# Substitutions in an antibody Fv against a secretion system C-terminal sorting domain

The surface covered by the binder consists of several β-strands and their adjoining loops, where a run of charged side chains lies beside a hydrophobic patch. It belongs to a secretion system C-terminal sorting domain-containing protein from the Bacteroidota/Chlorobiota group, of which the sequence shown may be a single domain. All structures and outcomes come from computational prediction, and none has been confirmed by experiment.

Target sequence: MKKLFFFICLLSLSSVSFSQKKESNKNFEVYPNPAIDYLNIKFDGKSNIMNKSFSVHSLIGNKVDITTENLSENTIRISLRDLNSGFYFLSLTDKSTERREIVKFLKIN

Starting Fv: VH: QVQLVQSGAEVKKPGASVKVSCKASGYTFTRYGIHWVRQAPGQGLEWMGYIYTLDDEIKYNEKFKGKATMTSDTSASTAYMELSSLRSDDTAVYYCARDDGTTRSLEYWGQGTTVTVSS VL: DIVMTQSPSTLSASVGDRVTITCKASQSAALFLAWYQQKPGKAPKLLISDTNKLQSGVPSRFSGSGSGTEFTLTISSLQPDDFATYFCQQALEEPYTFGQGTKLEIK

Here is the predicted structure of the unmutated complex.
């Protein structure tokens, strides 16, 4: 716990252009965090966005309605305009592998 | 039809090492993670970590870093966990389990491997 | 780490009873919670994933509910086969911690 916390803090202090810390071996990035009106999910060249499904859940677990927009072949934008400020969980599932990843993010006004 | 078959029980002395195997069948080995779970005698379940064999992503419970080493052999559809510098409190049943990917819940379990560490 | 605390630790009940087992998380696990059944000398068996998703082959008398920090497993009418130890596990973030278990015994 303490060693992981120090590692995370050091990584967050070194961030320049992104609010989201990079996890080792991830094939996608989620930004910005904190987010205001949108959240972007950018995939590396090994991933296909048409093979992805998404859901967003509130801190208490409720699934929230979201809309998405393809910004490019590798980037999806999720609209957060209808969400209250607070913490949320992004659930990202690869349809071909059925593997689910969960990313916590902060919505601000 | 999904099956995880673990290697047999081991009796070891303190300071030794043990390598437990988990042979998978009935599914595409690289599509799912293999988790390792410990259960000491009369105790609950303790998550040790997982390996996702598609890209060799490994995550350890911090408690077991330095104690456990997880590896896999994709050509043999087999996952391994090696425990080093064994102590008597490493005595436990060690399970491998396959997640379902989507929920990360542990859907299929091996039969367990009893490791006994005694002087 | 998210600490999962089950209650009660031991529960005595009779065939036909309705029983409820509670699992509390030290911080939100949202809906990402699984339940397992374990009989002596056997590996655990997954009953429920994502709070209330019943696994194939699990009898409908088993159900799960809750969200956030509080979750329940309910068995609506106990059968002889249901006397076992039950574990919850949060599947939100590593380490994927288990509750300490609830032993369900015949009264």
């Amino acid at each position: 716990m303490k060693k992981l916390f120090f590692f995370i803090c050091l990584l967050s202090l070194s961030s320049v252009s992104f609010s989201q810390k990079k996890e080792s071996n991830k094939n996608f990035e989620v930004y910005p965090n904190p987010a205001i009106d949108y959240l972007n999910i950018k995939f590396d060249g090994k991933s296909n966005i048409m093979n992805k499904s998404f859901s967003v859940h509130s801190l208490i677990g409720n699934k929230v309605d979201i809309t998405t927009e393809n910004l490019s072949e590798n980037t999806i934008r999720i609209s957060l305009r209808d969400l209250n400020s607070g913490f949320y969980f992004l659930s990202l599932t690869d349809k071909s592998t059925e593997r689910r990843e969960i990313v916590k993010f902060l919505k601000i006004n | 039809q999904v099956q995880l078959v673990q290697s047999g029980a081991e009796v070891k002395k303190p300071g030794a090492s043990v390598k437990v195997s988990c042979k998978a069948s009935g599914y595409t080995f690289t599509r799912y993670g293999i988790h390792w779970v410990r259960q000491a005698p009369g105790q609950g379940l303790e998550w040790m970590g997982y390996i996702y064999t598609l890209d060799d992503e490994i995550k350890y419970n911090e408690k077991f870093k330095g104690k456990a080493t997880m590896t896999s052999d994709t050509s043999a559809s087999t996952a391994y966990m090696e425990l080093s510098s064994l102590r008597s409190d490493d005595t436990a049943v060690y399970y491998c389990a396959r997640d379902d990917g989507t929920t990360r819940s542990l859907e299929y379990w091996g039969q367990g491997t009893t490791v006994t560490v005694s002087s | 780490d998210i600490v999962m605390t089950q209650s009660p630790s031991t529960l005595s009940a009779s065939v036909g009873d309705r029983v409820t087992i509670t699992c509390k998380a030290s911080q939100s696990a949202a809906l990402f919670l699984a339940w397992y059944q374990q009989k002596p000398g056997k590996a655990p068996k997954l009953l429920i994933s994502d709070t209330n998703k019943l696994q194939s082959g699990v009898p409908s008398r088993f159900s799960g509910s809750g969200s956030g920090t509080e979750f329940t497993l309910t068995i609506s009418s106990l059968q002889p086969d249901d006397f076992a130890t039950y574990f919850c596990q949060q599947a939100l973030e590593e380490p994927y911690t288990f509750g300490q278990g609830t032993k369900l015994e015949i009264k």

Numbering is sequential along each chain and follows no antibody scheme. Binder residues are marked heavy-chain or light-chain, and all others belong to the target. Each design is made from the baseline, the best design up to that point, and is compared with it.

## The first and second CDR loops

With heavy-chain R31Y, predicted binding is reduced. The original arginine in CDR-H1 only grazes target loop residues S96 and T97, and the tyrosine design cannot be placed reliably on the target. So marginal a contact does not explain the loss.

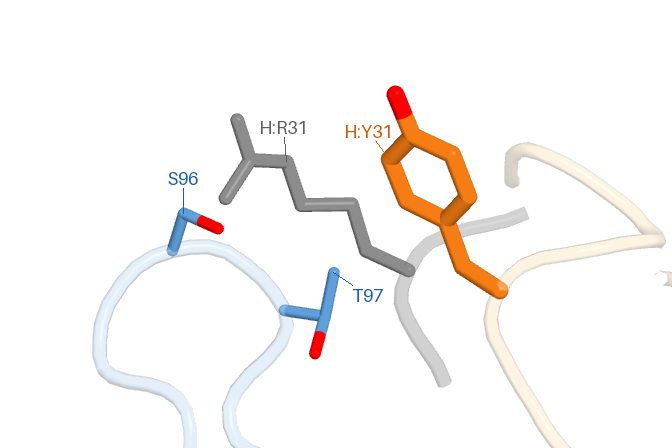
Heavy-chain R31Y is shown near target S96 and T97, with the old side chain in gray, the new one in orange and target residues in blue. These views use one predicted model apiece and draw its polar contacts as dashes; the description keeps to bonds found in a majority of the models.

Light-chain L31Y comes out behind in the prediction. The CDR-L1 leucine lightly brushes target H57 and G61, whereas the tyrosine design has no dependable binding mode. One possible reading is that this edge of the site has too little room for an aromatic ring.

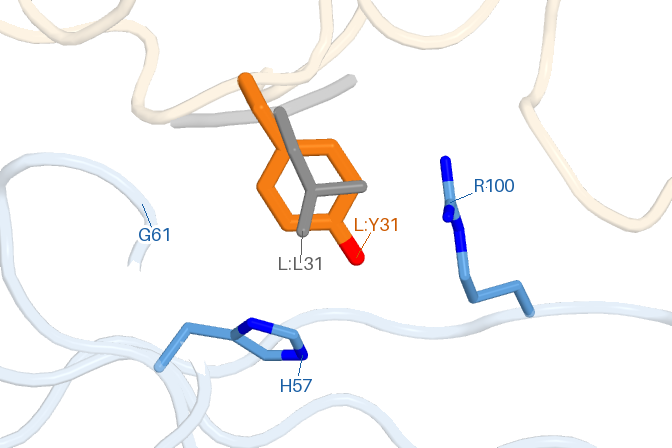
Light-chain L31Y is shown with target H57, G61 and R100.

The design carrying heavy-chain Y52L is expected to be a weaker binder. In the baseline, this CDR-H2 tyrosine lies against target R99, but the position of the leucine is uncertain. An aromatic face suits the flat, positively charged end of an arginine, and a branched aliphatic side chain is probably a poor replacement.

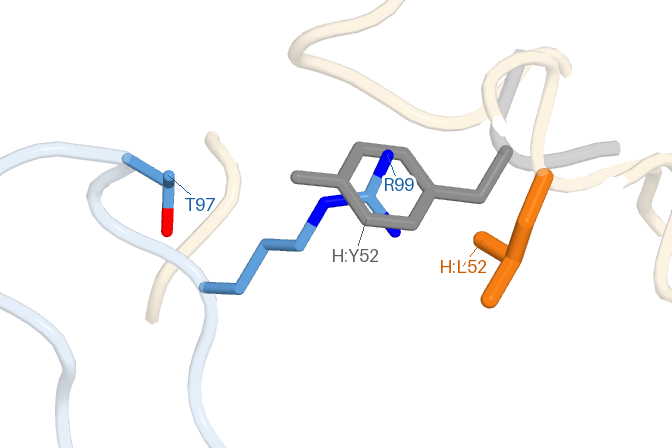
Heavy-chain Y52L is shown with target T97 and R99.

When heavy-chain E57A is combined with light-chain S28D, predicted affinity decreases. The CDR-H2 glutamate forms a salt bridge with target R99, while the CDR-L1 serine rests on target L59 and hydrogen-bonds to its backbone. Alanine cannot keep the salt bridge, and aspartate may be poorly suited to a hydrophobic neighborhood. The new complex is too uncertain to inspect, and neither substitution can be blamed individually. The starting Fv remains the baseline.

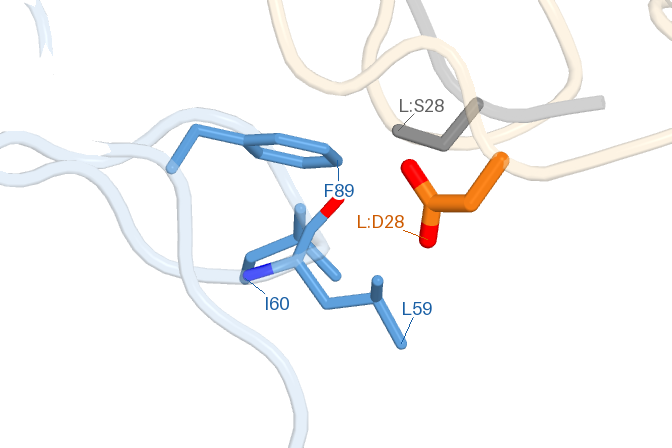
Light-chain S28D is shown with target L59, I60 and F89.

## The heavy chain around the charged strand

Heavy-chain G101P comes out far ahead in the prediction and becomes the baseline. The CDR-H3 glycine makes a backbone-to-backbone hydrogen bond with target R100. Proline preserves that bond and adds packing against target E98 and R99, and its ring may also hold the loop in a shape that suits the strand.

Elsewhere, heavy-chain D55 gains a salt bridge with target R99, as does heavy-chain K65 with target E23. Target R100 loses its salt bridge to light-chain D50 and its hydrogen bond to the backbone of heavy-chain T102. The like-charge neighbor of heavy-chain R104 changes from target R99 to R100.

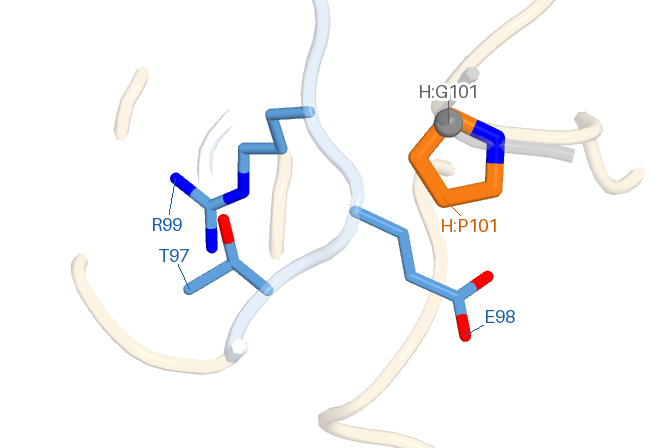
Heavy-chain G101P is shown with target T97, E98 and R99.

With heavy-chain K59H, predicted affinity decreases sharply. The CDR-H2 lysine just reaches target E23 and S24, while histidine makes no consistent contact. The salt bridges from heavy-chain D55 and K65 disappear, although target R100 recovers its bonds to light-chain D50 and heavy-chain T102. A long, positive side chain near target E23 may help to position this flank of the antibody more than its light contact suggests.

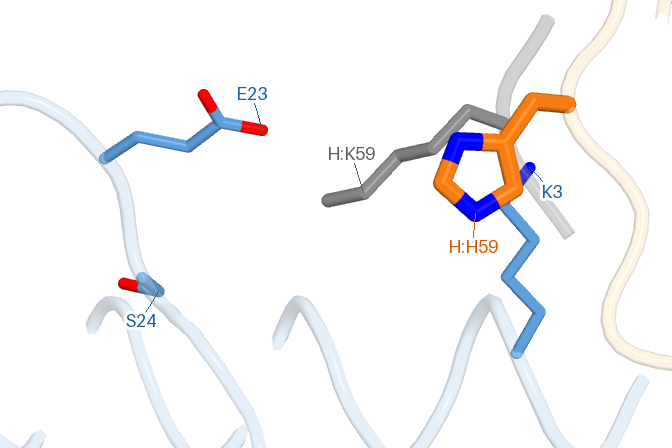
Heavy-chain K59H is shown with target K3, E23 and S24.

Heavy-chain R104K improves predicted binding and is carried forward. The CDR-H3 arginine forms a salt bridge with target E101, but it also brings its positive charge close to that of target R100. Lysine loses both interactions while still lying against R100 and hydrogen-bonding to its backbone. Light-chain F32 also gains contact with target H57. Relief of the repulsion plausibly outweighs the lost salt bridge.

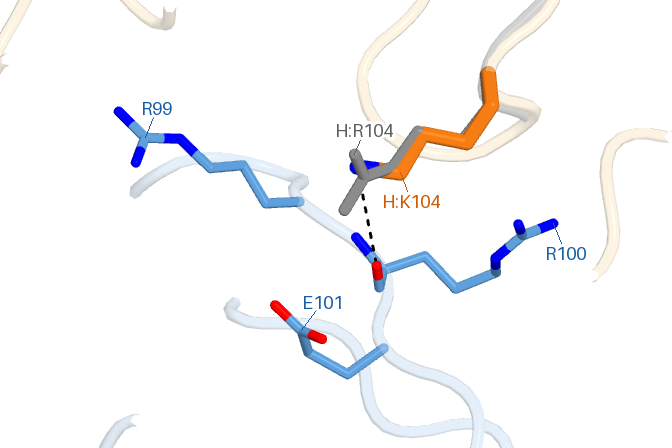
Heavy-chain R104K is shown with target R99, R100 and E101.

## The hydrophobic patch and the adjoining arginines

Heavy-chain G33A together with light-chain L92V leaves predicted binding essentially unchanged, and the pair is not kept. The CDR-H1 glycine has no stable contact, and alanine only skims target R99. In CDR-L3, leucine covers target F89 and I102, whereas the shorter valine reaches F89 alone. Among other shifts, heavy-chain R31 gains a hydrogen bond to the backbone of target S96, and heavy-chain D55 loses its salt bridge. This design alone cannot distinguish two neutral substitutions from two that cancel.

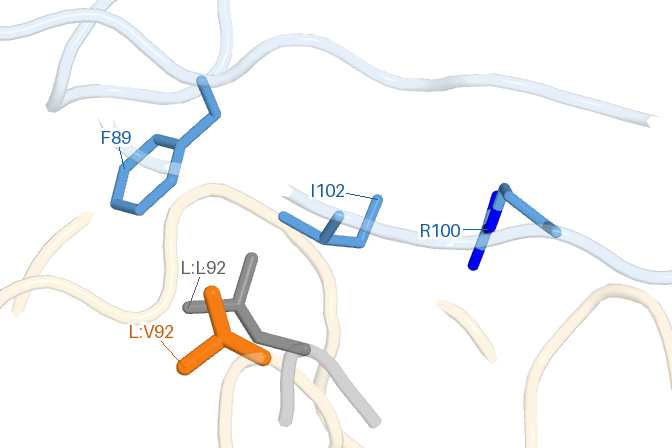
Light-chain L92V is shown with target F89, R100 and I102.

Light-chain L31V comes out about level in the prediction, so the baseline stands. Leucine sits against target G61 in the current baseline. Valine contacts both G61 and H57, but light-chain F32 gives up its own contact with target H57, which may amount to an even exchange.

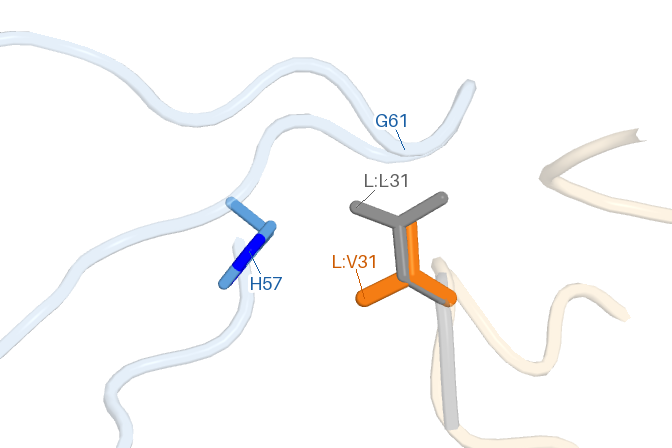
Light-chain L31V is shown with target H57 and G61, with the old binder superimposed on the new pose.

The design combining heavy-chain P101V and light-chain L92W is expected to be a much weaker binder. It replaces the proline lying against target E98 and R99 and the leucine covering target F89 and I102, and no trustworthy arrangement of the complex emerges. Valine lacks proline's backbone constraint, and tryptophan may be too large for the hydrophobic patch. Either or both could be responsible.

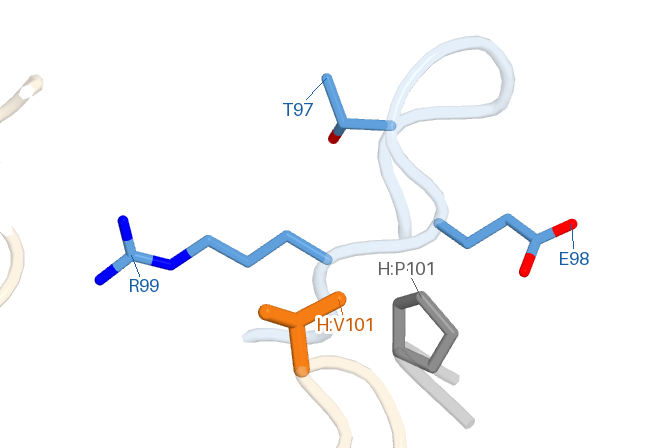
Heavy-chain P101V is shown with target T97, E98 and R99.

With heavy-chain G33A alone, predicted binding is reduced. Neither glycine nor alanine makes a lasting contact here, so the effect is probably indirect. Heavy-chain D55 loses its salt bridge with target R99, and the positive charge of heavy-chain K104 now lies near that arginine. The added methyl group may disturb the surrounding loops. The result also suggests that light-chain L92V offsets this cost in the earlier pairing.

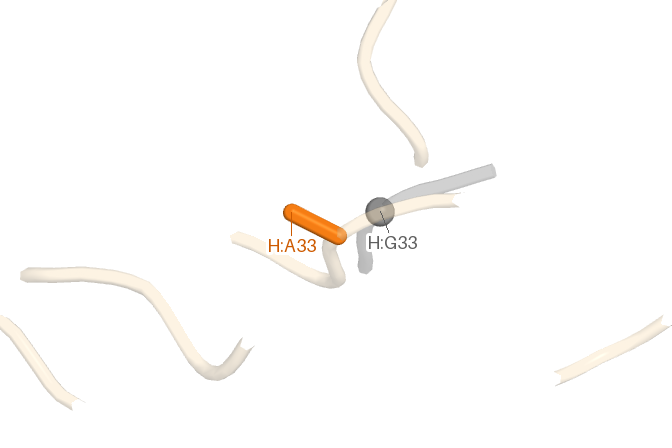
Heavy-chain G33A is shown, with no target residue near enough to be drawn.

Light-chain F32I with light-chain E94Y comes out far behind in the prediction. The CDR-L1 phenylalanine spans target H57, R100 and I102, of which isoleucine retains only I102. In CDR-L3, the glutamate has no persistent partner, and tyrosine makes only glancing contact with target E101. Target R99 loses its salt bridges to heavy-chain D55 and E57 and pairs with heavy-chain D99 instead. Loss of the broad aromatic contact is a plausible cause, although the two substitutions are not tested separately.

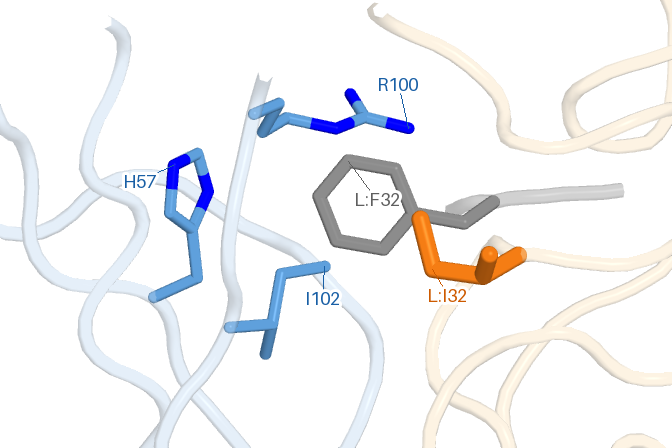
Light-chain F32I is shown with target H57, R100 and I102.

For light-chain A91L, predicted affinity decreases. The backbone of this CDR-L3 alanine hydrogen-bonds to target R100, whereas leucine loses that bond and merely brushes target I102. R100 changes partners, leaving heavy-chain K104 to pack with heavy-chain T102 and forming a salt bridge with light-chain D50. The larger side chain may crowd this region, but the contacts alone do not settle the cause.

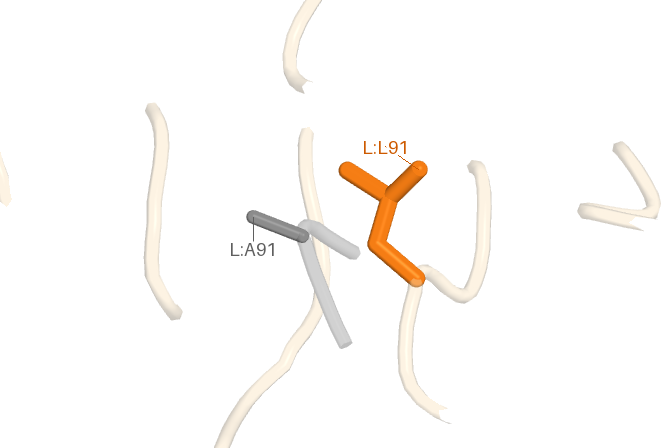
Light-chain A91L is shown, with no target residue within drawing range.

When light-chain L31V and L92V are made together, predicted affinity increases, and both enter the baseline. Light-chain V31 keeps the contact with target G61, and light-chain V92 keeps target F89 while releasing I102. The backbone of heavy-chain D56 gains a hydrogen bond to target S24. Target R100 changes partners just as it does with light-chain A91L, so that rearrangement cannot itself explain either outcome.

Light-chain L31V is neutral alone, and light-chain L92V appears to compensate for heavy-chain G33A. Both comparisons point to light-chain V92 as the likelier contributor, perhaps because a compact side chain seats better against target F89, although it is never tested by itself.

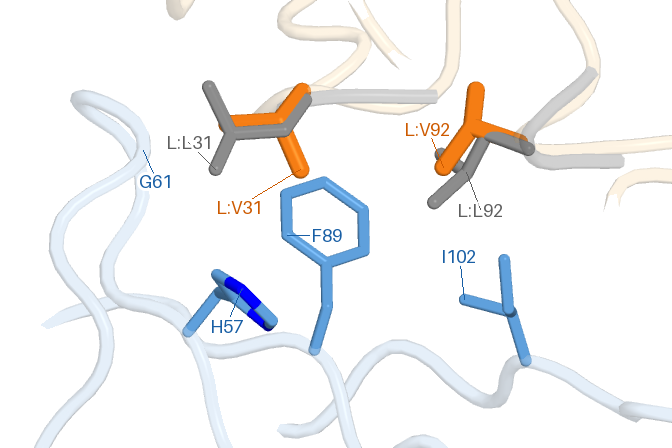
Light-chain L92V and L31V are shown with target H57, G61, F89 and I102, with the old binder superimposed on the new pose.

## The acidic stretch of CDR-H2

With heavy-chain D55E, predicted binding is about unchanged, and aspartate is retained. Both side chains form the salt bridge with target R99, which suggests that charge matters more than length here. The backbone hydrogen bonds from heavy-chain D56 and I58 to target S24 are lost, and heavy-chain K104 lies closer to target R99, without an evident net cost.

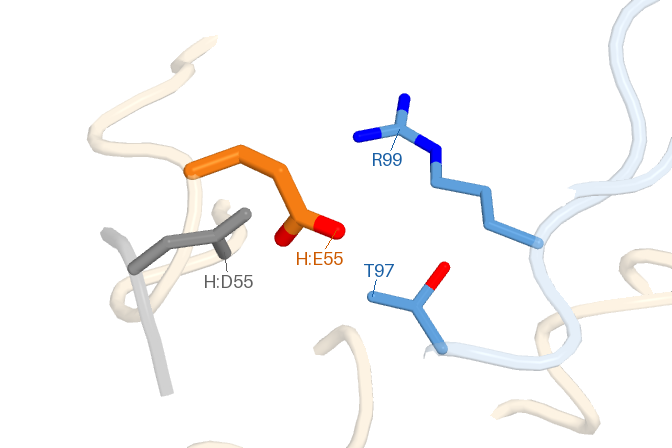
Heavy-chain D55E is shown with target T97 and R99.

## The interface as a whole

The best design overall carries heavy-chain G101P and R104K with light-chain L31V and L92V. It comes out far ahead of the starting Fv in the prediction, and its interface is modelled with confidence.

Final Fv: VH: QVQLVQSGAEVKKPGASVKVSCKASGYTFTRYGIHWVRQAPGQGLEWMGYIYTLDDEIKYNEKFKGKATMTSDTSASTAYMELSSLRSDDTAVYYCARDDPTTKSLEYWGQGTTVTVSS VL: DIVMTQSPSTLSASVGDRVTITCKASQSAAVFLAWYQQKPGKAPKLLISDTNKLQSGVPSRFSGSGSGTEFTLTISSLQPDDFATYFCQQAVEEPYTFGQGTKLEIK

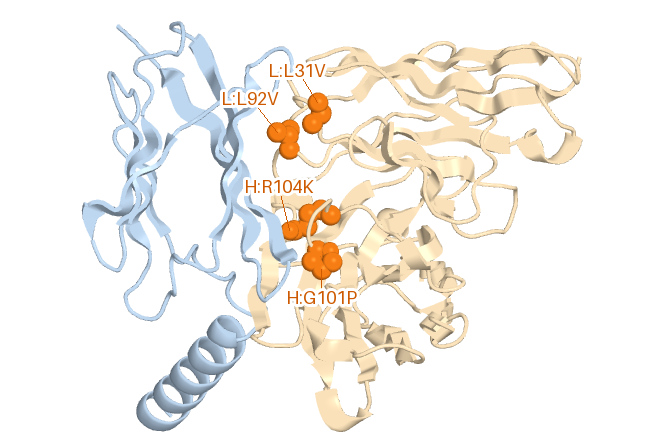
The final complex is shown with the target in pale blue, the binder in pale orange and the side chains that differ from the start as orange spheres.

Along the target's charged strand, the predictions favor backbone hydrogen bonds from heavy-chain P101, T102 and K104. Proline gives the largest predicted gain, and lysine is preferred to arginine beside target R100. Target R99 is best served by an aromatic ring at heavy-chain 52 and is paired with acids at heavy-chain 55 and 57, with either aspartate or glutamate accepted at 55. Lysine is favored over histidine at heavy-chain 59, where CDR-H2 and the neighboring framework meet the target loop from S19 to S24.

Around the hydrophobic patch, the predictions favor compact valines at light-chain 31 and 92, against target G61 and F89 respectively. The preferred design also keeps light-chain F32 across target H57, R100 and I102, and light-chain S28 and S67 hydrogen-bonded to the backbone of target L59 and I60.

Added bulk is best avoided at heavy-chain 33 and light-chain 91, as is tyrosine at position 31 of either antibody chain. The evidence against heavy-chain E57A and P101V and light-chain S28D, F32I, L92W and E94Y is less direct, because each appears only in a pair. Overall, the predictions favor a constrained CDR-H3, acidic and aromatic partners for the target's arginines, and modestly sized side chains on the hydrophobic patch.